Student: The target is a DoxX family protein: MNFKKIAYWLSTALLTAIMFFSVYNYFFNNEMIRGFFENMGYPTYIIYPLAVAKILGLIAIWGNFSKWLKEWAYAGFFFNSILAFFAHYMVSDGQHTGAVIAFVVVLISYFTGKQVRP

The starting nanobody, numbered sequentially like the target, is: QVQLVESGGGLVQAGGSLRLSCAASGFTFSLFAMGWYRQAPGKEREFVAAISSFLGTTYYADSVKGRFTISRDNAKNTVYLQMNSLKPEDTAVYYCAVLGPGLGFNPKARYYWGQGTQVTVSS

A model of the two together, with the target as the first chain:
């Protein structure tokens, strides 16, 4: 019983930390991030919309306002982690391991959250 | 704008020492892994050393291990390369690089580079 609550809060905290780290860099290290996106073949205009989307997803998960909004937030983070993995893996920059961690954390937070914060 | 400015290069005799510095600006230095690369005339740029952002874990190419030491000073936004027991084969232009934020890095990945500083080791 306590293991599921521990897993939920740890994974959700780690998910939050990973996404805040990303959002911080997107806003406050934007020039550097633009270079990384260009290197991976992504248009740089998506950086700010993606940052806003990540913030909204965290609000949906922490606010627990709607099961439906939480599903969309988790789906967004799930697909974001998959795309990040492939982008980093294809350019061989070693940053794909962070995407694997994010992917695992999203899944743990999602499945445990169904019981811990329905 | 991201800027990396290398300094400390020069001419030195074999067995001597040099300390390279790289001043960084335009980004949150403490969040990014940093590295040193070098390129001899007619050769490909090769990895020399890297230092991680959070734990300060260091990585070295086999050819320099035990002779070179990478370090960083987050208060000064500067990364250093202490080069001891220099050999003529260490002659190259040395480049500072930003390797990326986060937990992992690939020493072959390339992101942002400085203009380089020449190190010449005479016999």
């Amino acid at each position: 019983m306590n293991f599921k609550k521990i897993a939920y809060w740890l994974s959700t905290a780690l998910l939050t930390a990973i996404m805040f780290f990303s959002v911080y860099n997107y806003f406050f290290n934007n020039e550097m991030i633009r270079g990384f996106f260009e290197n991976m073949g992504y248009p740089t205009y998506i950086i700010y919309p993606l940052a806003v989307a990540k913030i909204l997803g965290l609000i949906a998960i922490w606010g627990n306002f709607s099961k439906w909004l939480k599903e969309w937030a988790y789906a967004g983070f799930f697909f974001n982690s998959i795309l990040a993995f492939f982008a980093h893996y294809m350019v061989s920059d070693g940053q794909h391991t962070g995407a694997v961690i994010a992917f695992v954390v999203v899944l743990i937070s999602y499945f445990t959250g169904k019981q811990v914060r329905p | 704008q991201v800027q990396l400015v290398e300094s400390g290069g020069g001419l030195v005799q074999a067995g001597g020492s040099l300390r390279l510095s790289c001043a960084a600006s335009g980004f949150t230095f403490s969040l990014f892994a940093m590295g040193w690369y070098r390129q001899a005339p007619g050769k490909e740029r090769e990895f020399v050393a890297a230092i991680s952002s959070f734990l300060g874990t260091t990585y070295y190419a086999d050819s320099v291990k035990g002779r070179f030491t990478i370090s960083r000073d987050n208060a000064k936004n500067t990364v250093y390369l202490q080069m001891n027991s220099l050999k003529p084969e260490d002659t190259a232009v040395y480049y500072c690089a930003v390797l990326g934020p986060g937990l992992g890095f690939n020493p072959k990945a390339r992101y942002y580079w400085g203009q380089g500083t020449q190190v010449t080791v005479s016999s």

Tutor: Every structure and every shift in binding here comes from computation, not measurement.

Student: Binder T28 touches target Y24 and hydrogen-bonds to target N29, while binder N106 rests against target D93. How does T28L with N106Y look for binding?

Tutor: Poor; predicted binding deteriorates sharply, and the starting design remains the parent. The variant has no reliable placement on the target. Leucine cannot make threonine's side-chain hydrogen bond, and tyrosine is much bulkier than asparagine, so either replacement could be responsible.

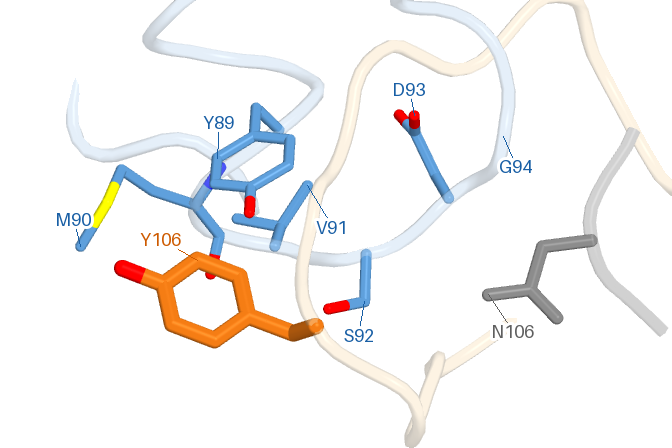
Binder N106Y near target S92, D93 and G94, overlaid on the parent's pose, with the old side chain gray, the new one orange and the target's residues blue. In every panel, a dashed line is a polar contact in that particular model; the text goes by what most predictions agree on, which may be fewer bonds.

Student: Binder F27 in CDR1 contacts target M32, and binder Y111 in CDR3 contacts target F36. Rank F27M with Y111W against the parent: which binds more strongly?

Tutor: The parent is predicted to bind more strongly. The variant's contacts are uncertain. Methionine may miss the packing of a flat ring, or tryptophan may be too large beside target F36, but this pair cannot separate the two.

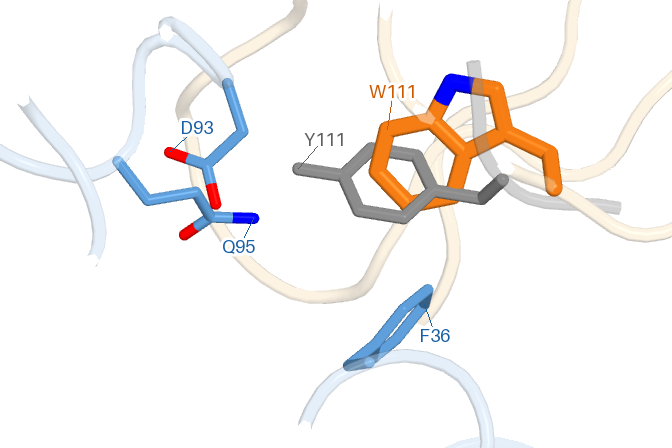
Binder Y111W with target F36, D93 and Q95.

Student: Binder L31 in CDR1 lies against target F21 and Y24. Quick check on L31W: gain, loss, or wash?

Tutor: A predicted loss, with no dependable pose. Tryptophan is still hydrophobic, so the likely difficulty is shape: its broad, rigid rings may not settle against those target aromatics as leucine does.

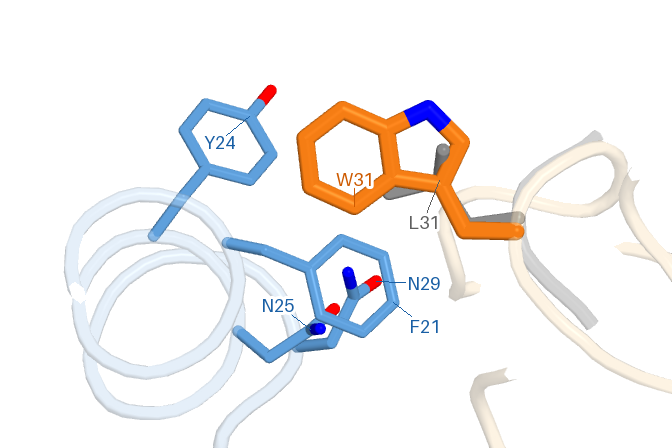
Binder L31W beside target F21, Y24, N25 and N29.

Student: Take binder L31 again, on target F21 and Y24, and binder N106, on target D93. Does L31Q with N106Y enhance binding?

Tutor: No, it greatly reduces predicted binding and leaves the docking uncertain. Glutamine puts a polar amide where a hydrocarbon meets aromatic rings, which could be costly. However, N106Y is common to both large losses so far, so glutamine cannot take the blame alone.

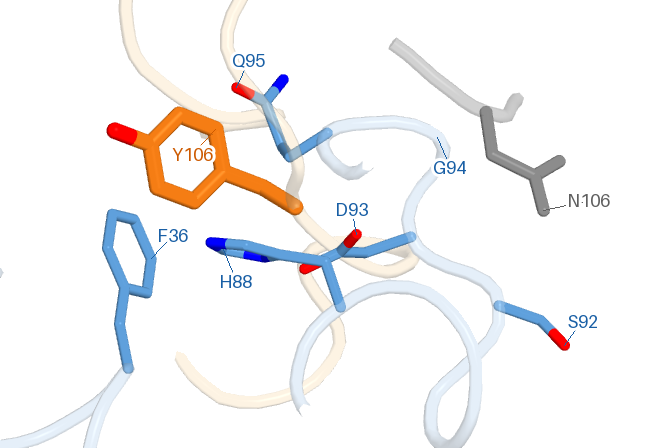
Binder N106Y, superimposed on the parent's pose, near target S92, D93, G94 and Q95.

Student: In CDR3, binder A109 has no consistent target contact, and binder Y111 leans on target F36. Should A109H with Y111V be avoided?

Tutor: No, it boosts predicted binding, and this design becomes the parent. H109 hydrogen-bonds to target N39 and touches target V91 and D93. V111 meets target G35 and F36, although binder F32 loses its contact with that F36. Histidine plausibly reaches polar partners that alanine cannot, while valine keeps a hydrophobic contact with less bulk. The credit belongs to the pair.

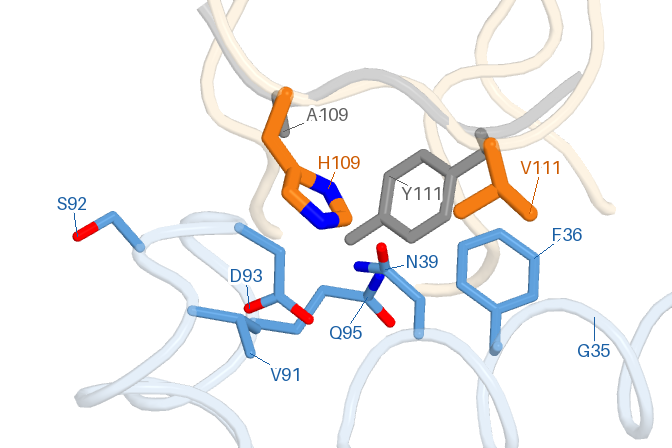
Binder A109H and Y111V with target G35, F36, N39, V91 and D93.

Student: In this parent, binder N106 sits against target S92 and D93 and hydrogen-bonds to the backbone of each. Tell me whether N106D gains or loses affinity.

Tutor: It loses a great deal of predicted affinity, and no clear pose emerges. Aspartate is about the same size, but its side chain cannot donate a hydrogen bond and brings a negative charge next to target D93. Both effects probably hurt.

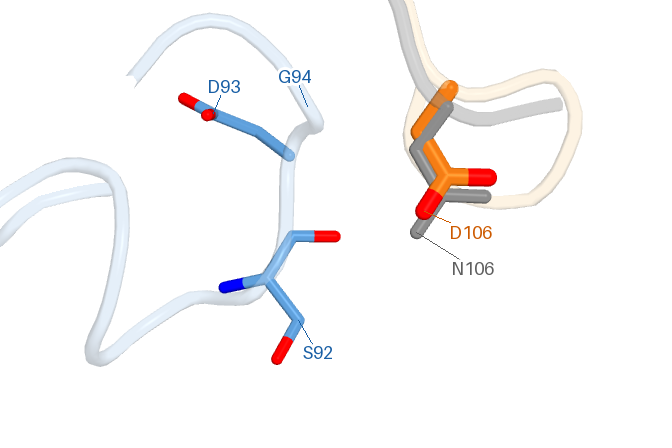
Binder N106D beside target S92, D93 and G94.

Student: Binder L103 in CDR3 only grazes target I101. How does L103G look?

Tutor: Poor; modelled binding weakens. Glycine makes no lasting contact, though binder F32 regains target F36. So faint a lost contact hardly explains the result; perhaps glycine leaves the loop too flexible.

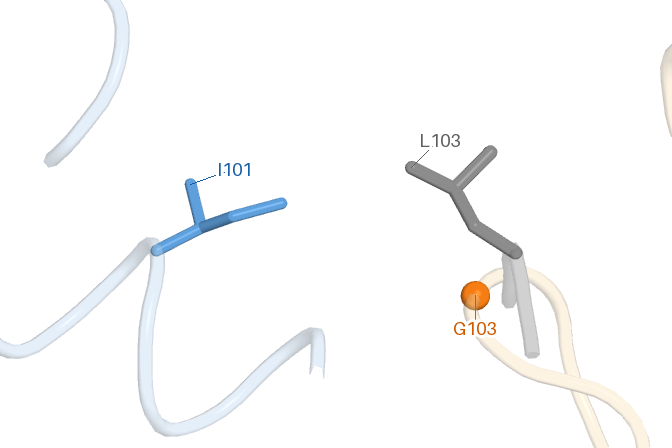
Binder L103G near target I101.

Student: Binder F105, in the same loop, just brushes target D93 and G94. Which binds more strongly, F105R or the parent?

Tutor: The parent, by a wide predicted margin. Arginine might seem a natural partner for target D93, but the variant cannot be placed with confidence. The old contacts are too light to explain this, so the ring may help support the loop's shape.

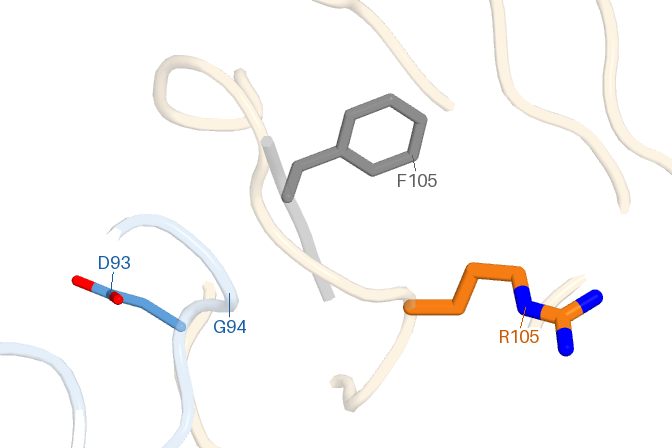
Binder F105R, laid over the parent's pose, with target D93 and G94.

Student: Binder F32 in CDR1 presses against target N29 and M32. Is F32V a gain, a loss, or a wash?

Tutor: A large computed loss, without a trustworthy pose. Valine is short and branches close to the backbone, so it probably cannot fill the space that the ring occupies.

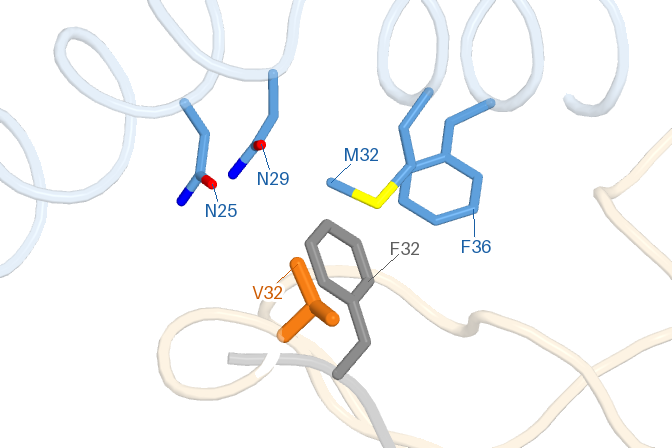
Binder F32V among target N25, N29, M32 and F36.

Student: Staying with binder F32 and its contacts to target N29 and M32, does F32W enhance binding?

Tutor: Yes, it enhances predicted binding, and W32 joins H109 and V111 in the parent. It keeps those contacts, reaches target I33 and F36, and hydrogen-bonds to target N25. The larger ring system likely fills the site better, and its NH offers a donor that phenylalanine lacks.

The interface also shifts elsewhere. The backbones of binder P101 and G104 gain hydrogen bonds to target Q95, and binder H109 trades target V91 for F36. Backbone hydrogen bonds from binder Q1 to target E31 and from binder N106 to target D93 drop out.

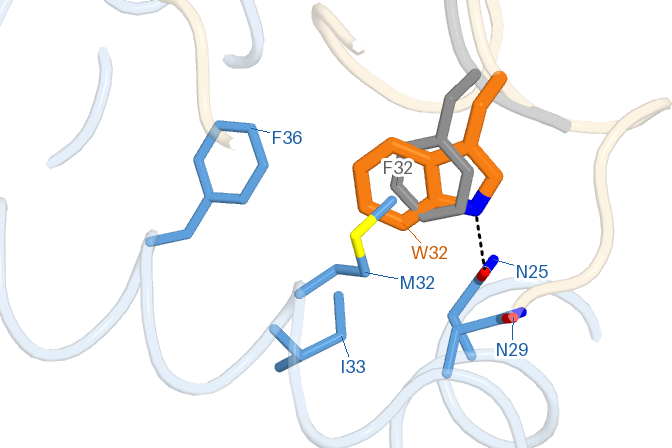
Binder F32W among target N25, N29, M32, I33 and F36.

Student: Binder T28 in CDR1 now hydrogen-bonds to both target Y24 and N29, and lies against that tyrosine. Should T28E be avoided?

Tutor: Yes, expected binding drops steeply, and the new contacts are unresolved. Threonine's hydroxyl can both donate and accept hydrogen bonds close to the backbone. Longer, charged glutamate probably cannot reproduce that arrangement.

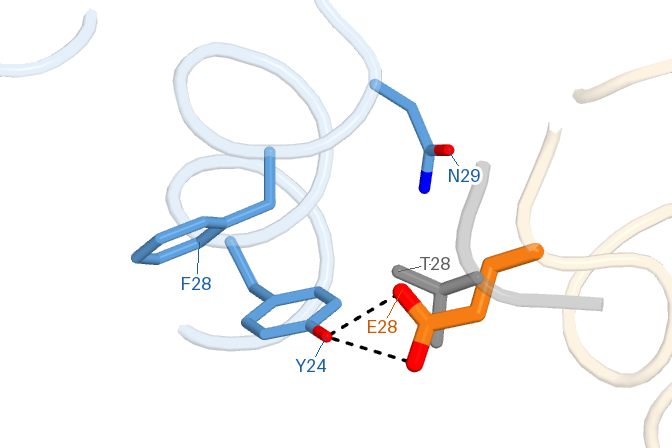
Binder T28E beside target Y24, F28 and N29.

Student: Binder Y112 in CDR3 hydrogen-bonds to target E31 and contacts both it and target M32. Does Y112H gain or lose affinity?

Tutor: It gains predicted affinity, so H112 is carried forward. Yet histidine only skims target E31 and M32, and the hydrogen bond is gone. The contacts do not explain this improvement.

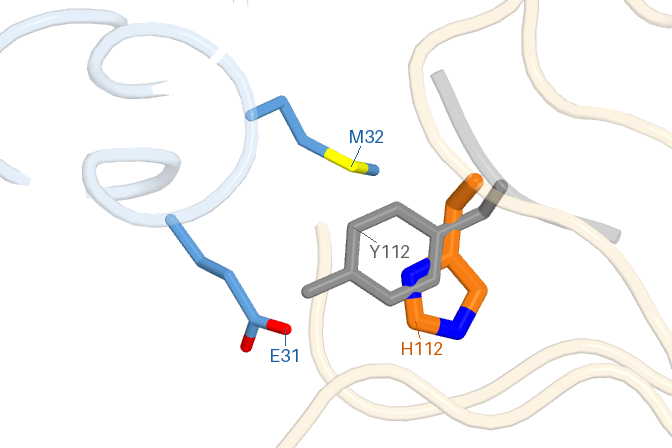
Binder Y112H with target E31 and M32.

Student: Binder G104 in CDR3 hydrogen-bonds through its backbone to target Q95. How does G104D look for binding?

Tutor: Poor; computed binding deteriorates badly, with no convincing pose. Glycine allows backbone angles that other residues resist, and the loop may need them here. A negative charge near target D93 could add to the cost.

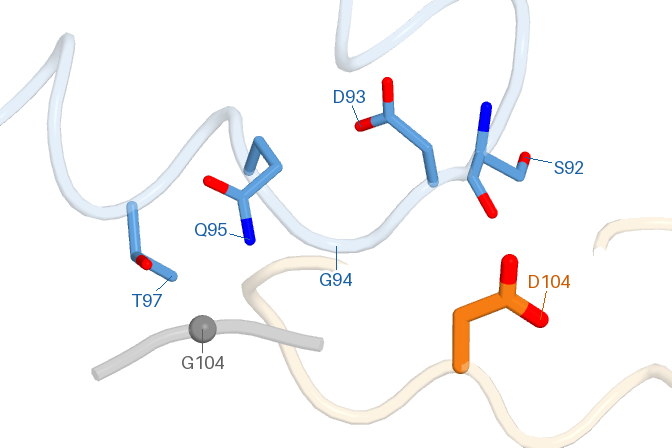
Binder G104D, overlaid on the parent's pose, near target D93, G94, Q95 and T97.

Student: Binder G100 lightly touches target F36 and Q95, while binder H109 rests on target F36, N39 and D93. How does G100A with H109N rank against the parent?

Tutor: The parent is predicted to bind far more strongly. A100 keeps the same faint contacts. N109 hydrogen-bonds to target N39 and touches target D93, but no longer meets target F36. Losing histidine's ring may matter, or alanine's methyl may strain CDR3; neither replacement is isolated.

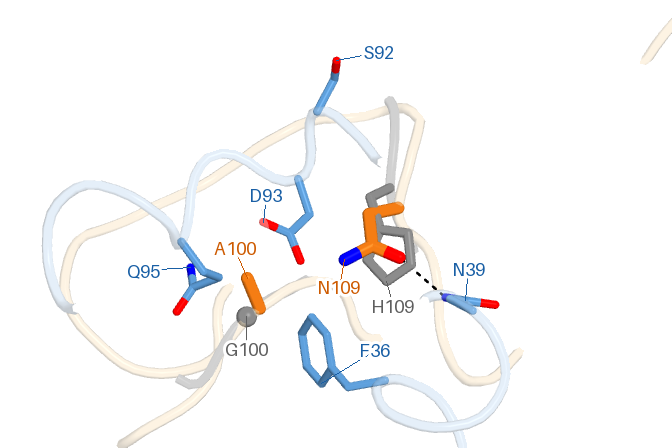
Binder G100A and H109N with target F36, N39, D93 and Q95.

Student: Back to binder G104 and its backbone bond to target Q95. G104R: gain, loss, or wash?

Tutor: A heavy predicted loss, even though arginine keeps that bond and adds a contact with target T97. The contacts alone do not account for it. Since both charges fare badly here, the simplest inference is that the loop needs glycine's small size or backbone freedom.

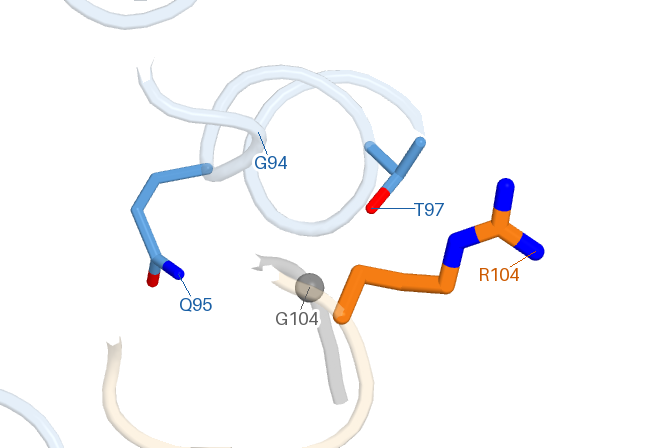
Binder G104R beside target G94, Q95 and T97.

Student: Binder T28 hydrogen-bonds to target Y24 and N29. Binder W32 bonds to target N25 and nestles among target N29, M32, I33 and F36. Does T28S with W32I enhance binding?

Tutor: No, it severely reduces modelled binding, and the pose is in doubt. Serine keeps the hydroxyl but loses a methyl, while isoleucine gives up both the rings and their NH. The F32V result makes W32I a plausible cause, but T28S may contribute.

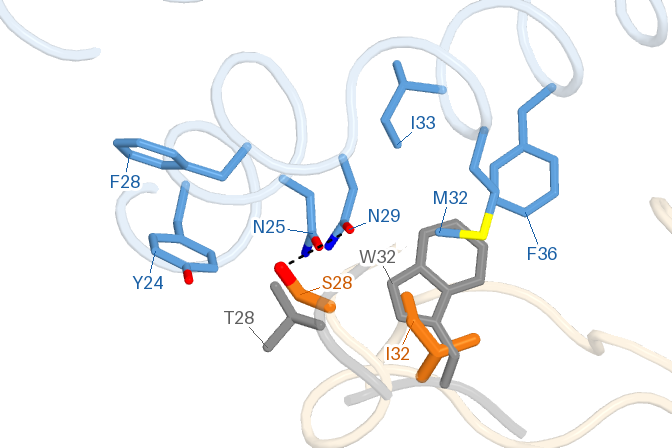
Binder T28S and W32I with target Y24, N25, N29, M32, I33 and F36.

Student: Binder L31 still lies on target F21 and Y24. Should L31K be avoided?

Tutor: Yes, predicted binding falls a long way, with no reliable docking. Lysine likely pays to bring its charge out of water against this aromatic patch. Together with L31W, that suggests a preference for a medium-sized hydrophobic side chain.

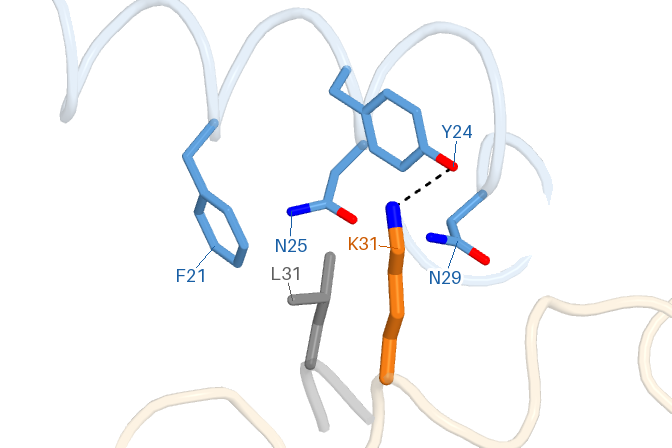
Binder L31K near target F21, Y24, N25 and N29.

Student: In CDR3, binder L99 scarcely reaches target F36, and binder V111 contacts target M32 and F36. Tell me whether L99I with V111L gains or loses affinity.

Tutor: It is predicted to lose a lot of affinity. I99 still just grazes target F36, while L111 keeps valine's contacts and adds target G35, so the contacts offer no clear explanation. Altered branching at either position might disturb the loop.

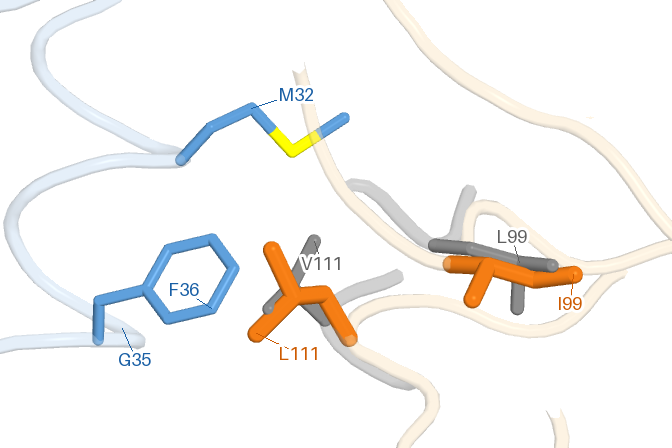
Binder L99I and V111L with target M32, G35 and F36.

Student: Which design comes out best overall?

Tutor: The one carrying F32W, A109H, Y111V and Y112H. It is predicted to bind far better than the start, and its interface is modelled with confidence.

Its sequence is: QVQLVESGGGLVQAGGSLRLSCAASGFTFSLWAMGWYRQAPGKEREFVAAISSFLGTTYYADSVKGRFTISRDNAKNTVYLQMNSLKPEDTAVYYCAVLGPGLGFNPKHRVHWGQGTQVTVSS

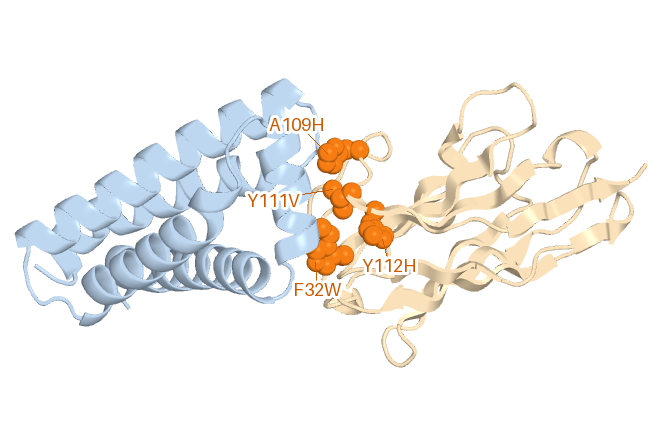
The whole final complex, with the target pale blue, the binder pale orange and the side chains that differ from the start as orange spheres.

Student: So what does this target want from a binder?

Tutor: The predictions favor close hydrophobic packing on its helices, with well-placed hydrogen bonds alongside. In the binder's CDR1, that means a small hydroxyl-bearing threonine at 28 for target Y24 and N29, and leucine at 31 for target F21 and Y24. Binder position 32 does best with a large aromatic, tryptophan, which covers target M32, I33 and F36 and bonds to target N25. Binder V2, F27 and V98 also gather around target M32, and binder F54 and P101 meet target F21, though none is varied on its own.

In CDR3, the predictions favor glycine at 104, whose backbone bonds to target Q95, and a neutral donor, asparagine, at 106 beside target S92 and D93. Histidine at 109 and compact valine at 111 are favored as a pair around target F36. Histidine is also preferred at binder position 112, for reasons the contacts leave open.

They argue against introducing charge at binder positions 28, 31, 104, 105 or 106, at least of the kinds tried, and against a bulky ring at 31 or a small side chain at 32. They also favor keeping binder L103 and F105, which hardly touch the target but may hold the loop in shape.